# Nanobody edits against an RNA-binding S4 domain-containing protein

Target, an RNA-binding S4 domain-containing protein from Alphaproteobacteria: MVADGREAQRLDAWLWCARLRKTRADCAKLVEAGVVRINRLPTDKPHARVRPGDVLTIAQGRGETGRIAVWRVVALAERRGPAAEAQALYEDLSGTG

Starting nanobody binder, numbered sequentially along the chain: QVQLVESGGGLVQTGGSLRLSCAASGRLSDLNTVGWFRQAPGKEREFVSSILIPNGFTFYANSVKGRFTISRDNAKNTVYLQMNSLKAEDTAVYYCAATRSYRLGYSSESSYKYWGQGTQVTVSS

Backbone model:
């Protein structure tokens, strides 16, 4: 039984709706490459479940020059909409307090 | 279980301003989205603006962009709609609506569970 009663969404689908990459397949490839953590836990499963309040750590780029996005999930997506709608899905924690 | 009470409506001349308030009975932080809709006589209720409470992100109908500003005050459990440069076409009953749902449906009437009773805004020439 899931302890959290909040709705869940596939990680690859949510990332695609958040416009991390142009296609859902590219989002799935990033997940499979192990660059995403959900609540500090690594995953390589594109179908991993994300829920509101989860914190995603997304390593972008390689080595010392890579960037790390830290996003709190604020909403789940019904569709991949325009950029403003995508930005509303999360709170960006990576550069500020 | 969440009650919403609108205030600040009234009669105003074209070009004028009004600020609507929507007071929530509980904590605003327990809601995900608060929005404003309006219904003119004989017309369907339409989306005006909404704000996501956790991150403050805002949305506007094209007809009000640049003239209306939605904002929130979490300490007062209140959402505001500042309406500037009012036009006759803005005459309507304005409704505050809210949802706890995490599904993003910021402009869809059916996404909102809680509704206020409405406040009349009348813009005269």
């Amino acid at each position: 039984m899931v302890a959290d009663g909040r709705e869940a969404q596939r990680l690859d689908a949510w990332l695609w709706c958040a416009r991390l990459r142009k296609t859902r397949a590219d989002c799935a490839k990033l997940v499979e490459a192990g660059v995403v953590r959900i609540n500090r836990l690594p995953t390589d499963k594109p179908h991993a479940r994300v829920r509101p309040g989860d914190v995603l750590t997304i390593a972008q780029g390689r080595g010392e020059t890579g960037r790390i996005a830290v996003w709190r999930v604020v909403a789940l997506a019904e569709r991949r909409g325009p950029a403003a709608e995508a930005q509303a899905l999360y709170e960006d924690l990576s550069g500020t307090g | 279980q969440v009650q919403l009470v609108e205030s600040g409506g009234g009669l105003v001349q074209t070009g004028g301003s009004l600020r609507l308030s929507c007071a929530a009975s509980g904590r605003l932080s327990d809601l995900n989205t608060v929005g404003w809709f309006r219904q003119a006589p004989g017309k369907e209720r339409e989306f005006v603006s909404s704000i996501l409470i956790p991150n403050g992100f805002t949305f506007y109908a094209n007809s009000v962009k640049g003239r209306f500003t939605i904002s929130r005050d979490n300490a007062k459990n209140t959402v505001y709609l500042q309406m500037n440069s009012l036009k006759a076409e803005d005459t309507a009953v304005y409704y505050c609506a809210a949802t706890r749902s995490y599904r993003l449906g910021y402009s869809s009437e059916s996404s909102y569970k809680y509704w206020g009773q409405g406040t009349q805004v009348t813009v005269s020439s």

All structures and binding effects described here are computed predictions, not measurements.

## Candidate 1: F57P

F57P is predicted to make the binder's hold much looser. In the starting design, the initial reference, CDR2 residue Phe57 lies against Ala84, Gln87 and Ala88 of a target helix. Proline yields no reliable pose, perhaps because it both removes the aromatic ring and constrains the backbone.

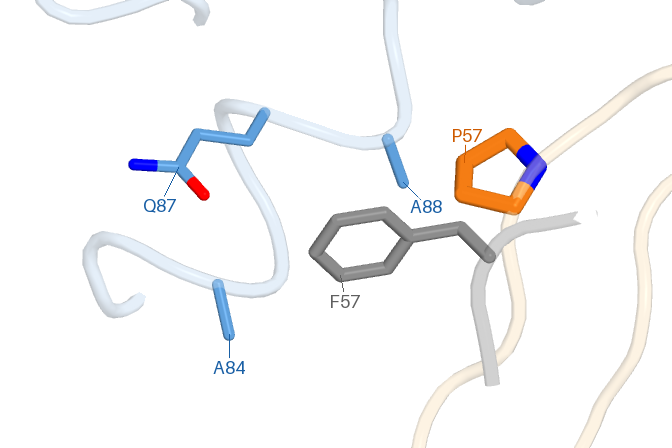
F57P beside target Ala84, Gln87 and Ala88, with the old side chain gray, the new one orange and target residues blue. Here and below, any dashes link polar atoms that lie close in one sampled model; only those that persist from model to model count as bonds in the text.

## Candidate 2: F57G

After F57G, the binder is expected to lose affinity relative to the reference. Glycine makes no lasting contact with the target. Since a flexible replacement also costs, the ring's cover of the helix probably matters in itself.

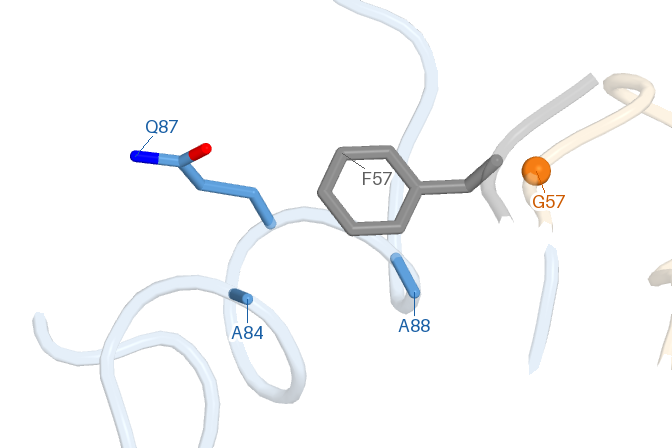
F57G beside target Ala84, Gln87 and Ala88.

## Candidate 3: N32M

N32M is a probable improvement in modelled binding. In CDR1, Asn32 only grazes target Val74 and Ala75, whereas methionine rests against both. Its longer, nonpolar side chain plausibly suits this hydrophobic patch. The candidate becomes the reference.

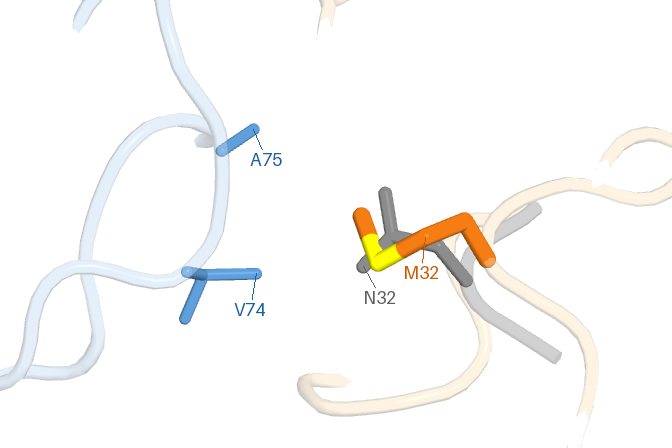
N32M beside target Val74 and Ala75.

## Candidate 4: L104R

Against the reference, L104R is computed to bind far more weakly. CDR3 residue Leu104 forms a backbone-to-backbone hydrogen bond with target Leu76 and nestles against Glu85 and Leu89. Arginine gives no dependable pose, suggesting that a long, charged side chain fits poorly despite the nearby glutamate.

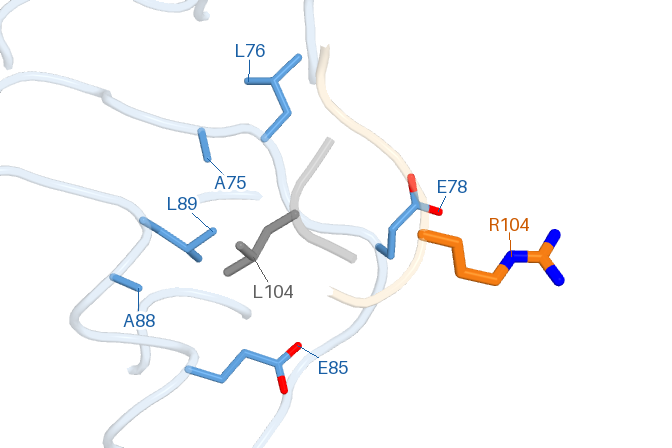
L104R laid onto the earlier pose, near target Leu76, Glu85 and Leu89.

## Candidate 5: R103W

R103W tightens the predicted hold. CDR3 residue Arg103 touches target Glu7, Leu76 and Glu78, with a salt bridge to Glu7 and a hydrogen bond to the Ala77 backbone. Tryptophan gives up both polar links, but hydrogen-bonds to Glu7 and spreads across Glu7, Gln9, Leu76, Ala77 and Glu78. The broader coverage apparently outweighs the lost charge pair, and Trp103 joins Met32 in the reference.

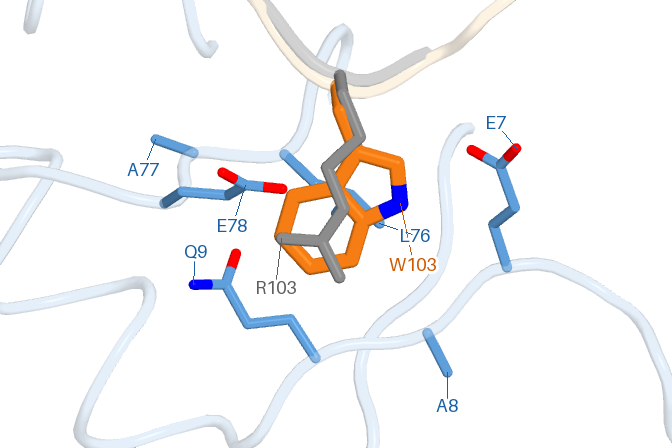
R103W among target Glu7, Gln9, Leu76, Ala77 and Glu78.

## Candidate 6: M32H

With M32H, predicted affinity is about level with the reference. Histidine keeps the contact with target Ala75 and trades packing against Val74 for a hydrogen bond to its backbone. The exchange appears even, and Met32 stays.

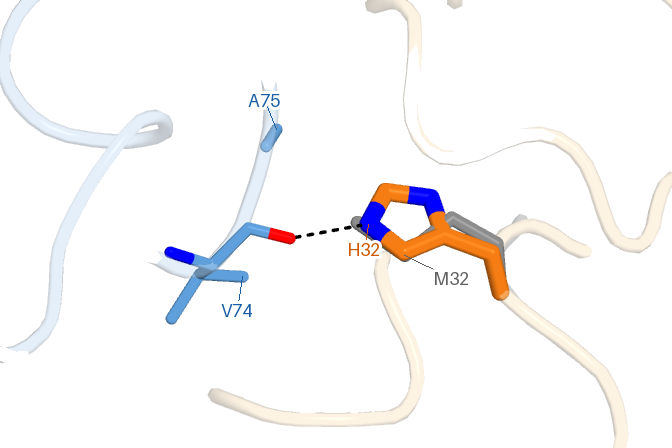
M32H beside target Val74 and Ala75.

## Candidate 7: L52K, Y102L and L104H

Together, L52K, Y102L and L104H probably impair modelled binding severely. In CDR2, Lys52 only skims target Ala88, which leucine packed against. In CDR3, Leu102 keeps tyrosine's Pro52 contact and Leu76 backbone bond but loses Glu7, while His104 retains leucine's contacts.

Binder Met32 also leaves target Ala75, and binder Asn55 gains a hydrogen bond to the target's Tyr90 backbone. Polar replacements for two leucines may be costly, but no edit is isolated.

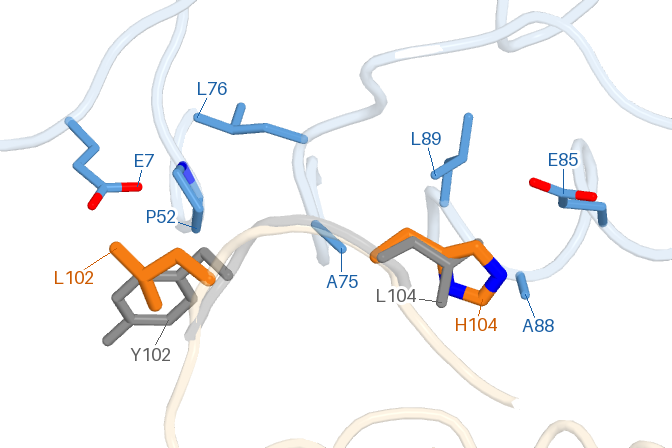
L104H and Y102L near target Glu7, Pro52, Leu76, Glu85 and Leu89.

## Candidate 8: W103Y

W103Y is predicted to bind more weakly than the reference. Tyrosine still covers target Leu76, Ala77 and Glu78 but loses Gln9 and Glu7, including the hydrogen bond. A single ring seems unable to span the whole patch.

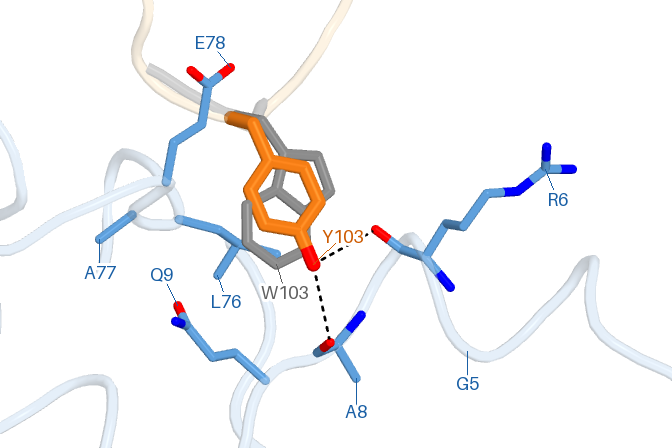
W103Y near target Gln9, Leu76, Ala77 and Glu78.

## Candidate 9: W103H

W103H loosens the computed hold greatly. Of tryptophan's five target partners, histidine keeps only Leu76 and Glu78. Its ring can donate a hydrogen bond but forms none to Glu7, which suggests that reach and area matter here.

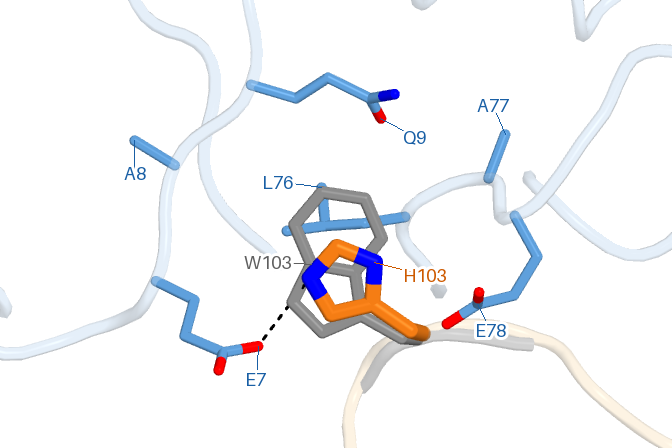
W103H near target Glu7, Gln9, Leu76, Ala77 and Glu78.

## Candidate 10: L52I

After L52I, the binder is expected to roughly match the reference in affinity. Isoleucine only brushes target Val74 and Ala88, where leucine sat firmly on Ala88. Possibly in compensation, binder Asn55 gains a hydrogen bond to the target's Tyr90 backbone, and binder Phe59 reaches Ala84. Leu52 stays.

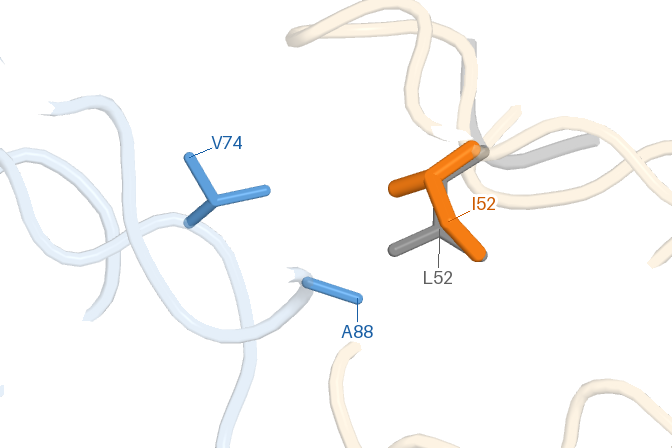
L52I beside target Val74 and Ala88.

## Candidate 11: M32N, Y102D and W103L

M32N, Y102D and W103L amount to a probable large impairment in modelled binding. No trustworthy pose emerges. The edits undo the favorable methionine, remove two aromatic side chains and put a negative charge at a position that touched target Glu7. Any of these could contribute.

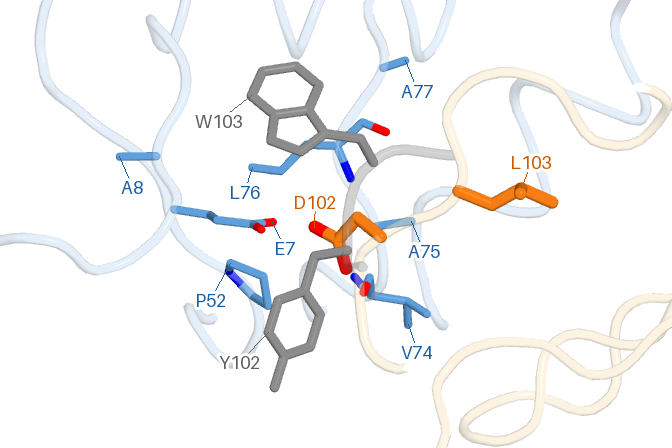
W103L and Y102D laid onto the earlier pose, near target Glu7, Pro52 and Leu76.

## Candidate 12: S101V

Compared with the reference, S101V is predicted to be far weaker. CDR3 residue Ser101 has only a glancing contact with target Glu7, and valine has no stable contact. This hardly explains so large a loss, though the branched side chain may disturb the loop's shape.

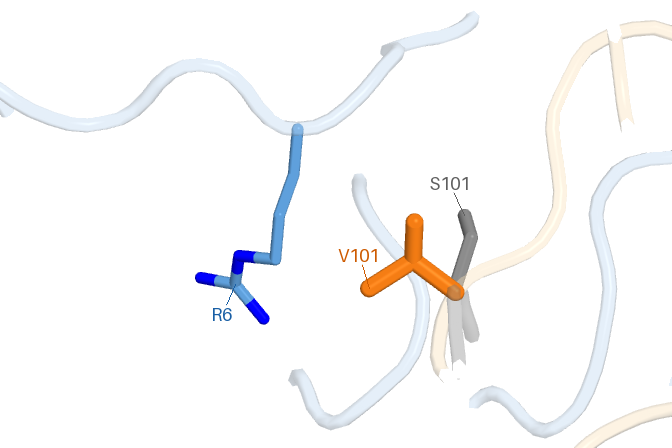
S101V near target Arg6, with the old binder laid onto the new pose.

## Candidate 13: M32H, Y102V and G105R

Combining M32H, Y102V and G105R tightens the predicted hold. His32 again hydrogen-bonds to the target's Val74 backbone and touches Ala75. Val102 preserves tyrosine's Glu7 and Pro52 contacts and Leu76 backbone bond, and adds packing against Leu76. In CDR3, where Gly105 had no persistent contact, arginine lies against target Glu78 and forms a salt bridge. Binder Asn55 gains the Tyr90 backbone bond.

M32H alone was neutral, so the gain may come from the CDR3 edits, but neither is isolated. All three enter the reference.

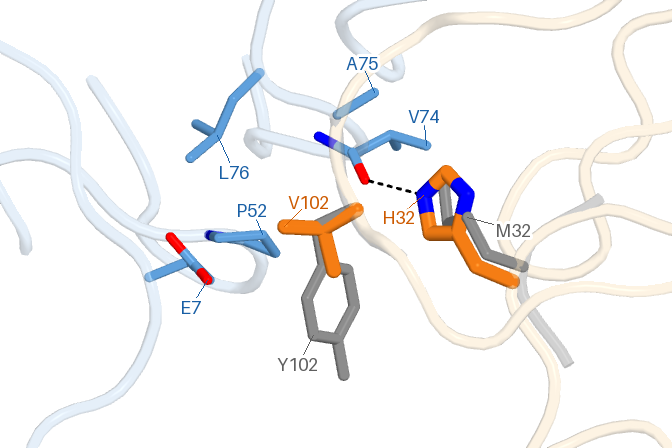
Y102V and M32H near target Glu7, Pro52, Val74, Ala75 and Leu76.

## Candidate 14: L104Y

After L104Y, predicted affinity falls far below the reference. Tyrosine keeps the backbone bond to target Leu76 and the Glu85 and Leu89 contacts, and adds Ala88. The contacts do not explain the loss; the site may be too tight for the larger ring.

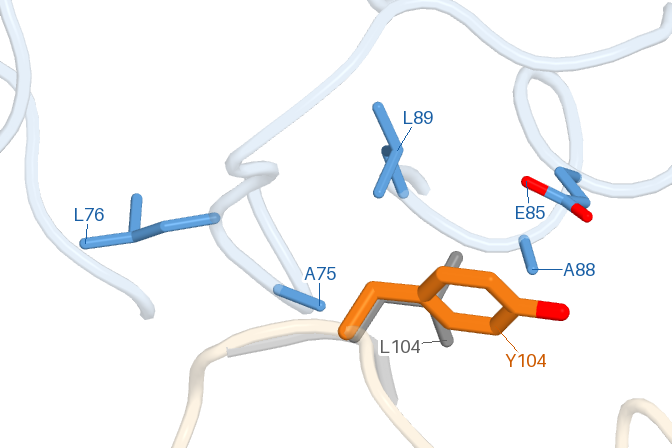
L104Y among target Leu76, Glu85, Ala88 and Leu89.

## Candidate 15: F59V, L104E and R105G

F59V, L104E and R105G are a probable major setback for modelled binding, with no reliable pose. They remove a CDR2 ring from target Glu85 and Ala88, introduce a negative charge near Glu85 and eliminate the salt bridge to Glu78. Their separate costs are unknown.

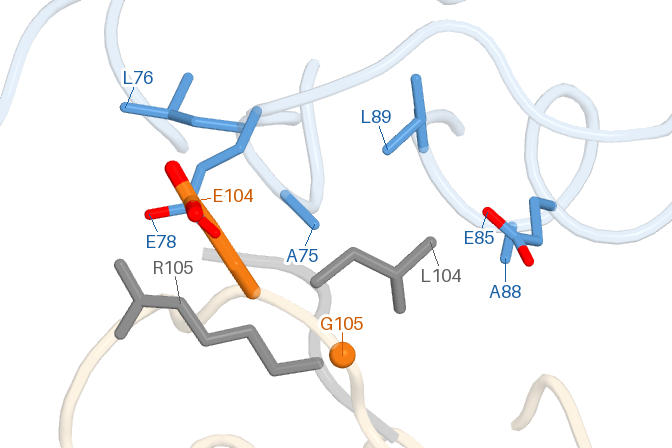
L104E and R105G laid onto the earlier pose, near target Leu76, Glu78, Glu85 and Leu89.

## Candidate 16: Y106G

Y106G is computed to be weaker than the reference. CDR3 residue Tyr106 both leans on target Glu85 and hydrogen-bonds to it. Glycine does neither, and its flexibility may add to the cost.

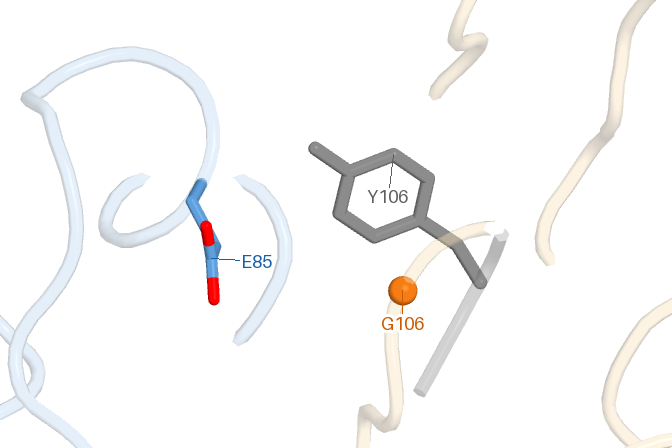
Y106G beside target Glu85.

## Candidate 17: W103Y

W103Y, now alongside His32, Val102 and Arg105, loosens the predicted hold. Tyrosine touches target Glu7, Leu76, Ala77 and Glu78 but lacks tryptophan's Gln9 contact and Glu7 hydrogen bond. Binder Arg105 also stops packing against Glu78. The preference for tryptophan thus holds in both backgrounds.

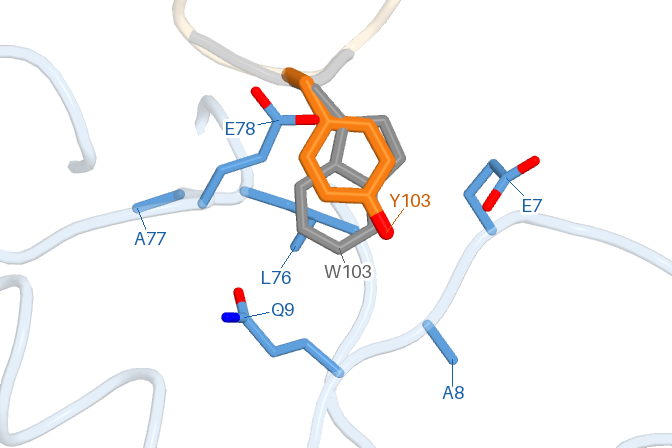
W103Y near target Glu7, Gln9, Leu76, Ala77 and Glu78.

## Candidate 18: W103L

With W103L, the binder is expected to lose much of its affinity. Leucine merely grazes target Ala75 and Leu76, forfeiting tryptophan's hydrogen bond and broad coverage. Hydrophobicity alone appears insufficient here.

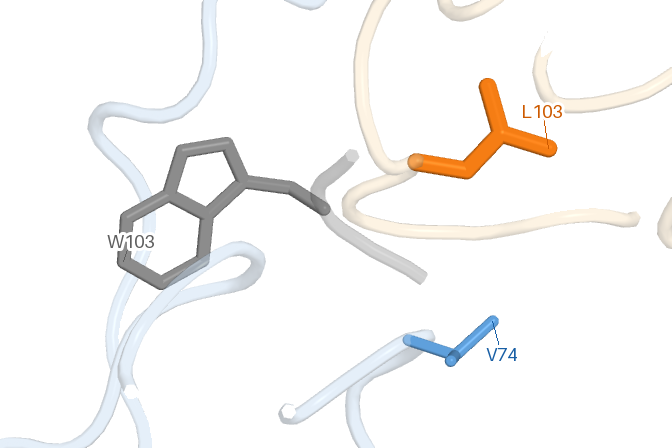
W103L near target Val74, with the old binder laid onto the new pose.

## Candidate 19: H32F, F57R and W103F

H32F, F57R and W103F are a probable impairment in modelled binding. Phe32 covers target Val74 and Ala75 without histidine's hydrogen bond. Arg57 bonds to the Ala84 backbone and keeps Ala88, but no longer packs against Ala84 or Gln87. Phe103 touches Glu7, Leu76, Ala77 and Glu78 but loses Gln9 and the Glu7 hydrogen bond.

Binder Leu104 gains target Ala88, while binder Leu52 loses it, and binder Pro54 and Asn55 lose their packing on Val74. The decline fits earlier results at 57 and 103 but cannot be assigned to one edit.

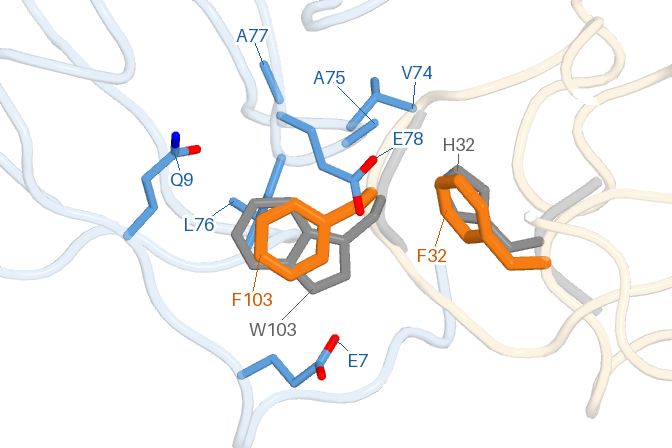
W103F and H32F near target Glu7, Gln9 and Val74 through Glu78.

## Final design

Candidate 13 is the best overall, with a confidently modelled interface and far stronger predicted binding than the start. It carries N32H, Y102V, R103W and G105R.

Final sequence: QVQLVESGGGLVQTGGSLRLSCAASGRLSDLHTVGWFRQAPGKEREFVSSILIPNGFTFYANSVKGRFTISRDNAKNTVYLQMNSLKAEDTAVYYCAATRSVWLRYSSESSYKYWGQGTQVTVSS

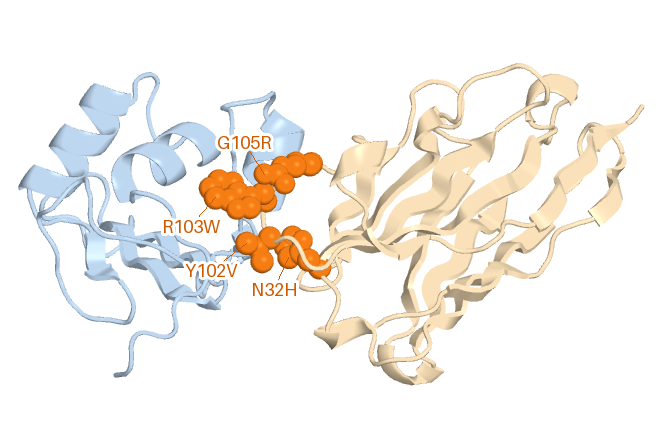
The final complex, with the target pale blue, the binder pale orange and side chains that differ from the start as orange spheres.

## What the predictions favor

The predictions favor a CDR3 anchored to the target's Leu76 backbone through binder positions 102 and 104. Position 103 does best with tryptophan, whose broad ring reaches Gln9 and hydrogen-bonds to Glu7; arginine, smaller rings and leucine all do less well. Position 104 favors leucine against Glu85 and Leu89, and Tyr106 supplies packing and a hydrogen bond at Glu85. Val102 and Arg105, the latter paired with Glu78, are supported only as part of a combination.

On the target helix, the predictions favor CDR2 Phe57, accompanied by Phe59 and by leucine or isoleucine at 52. Binder Pro54 and Asn55, never edited, rest on Val74. Position 32 accepts methionine or histidine against Val74 and Ala75.

The edits to avoid are arginine or tyrosine at 104, proline or glycine at 57, glycine at 106, valine at 101 and smaller side chains at 103.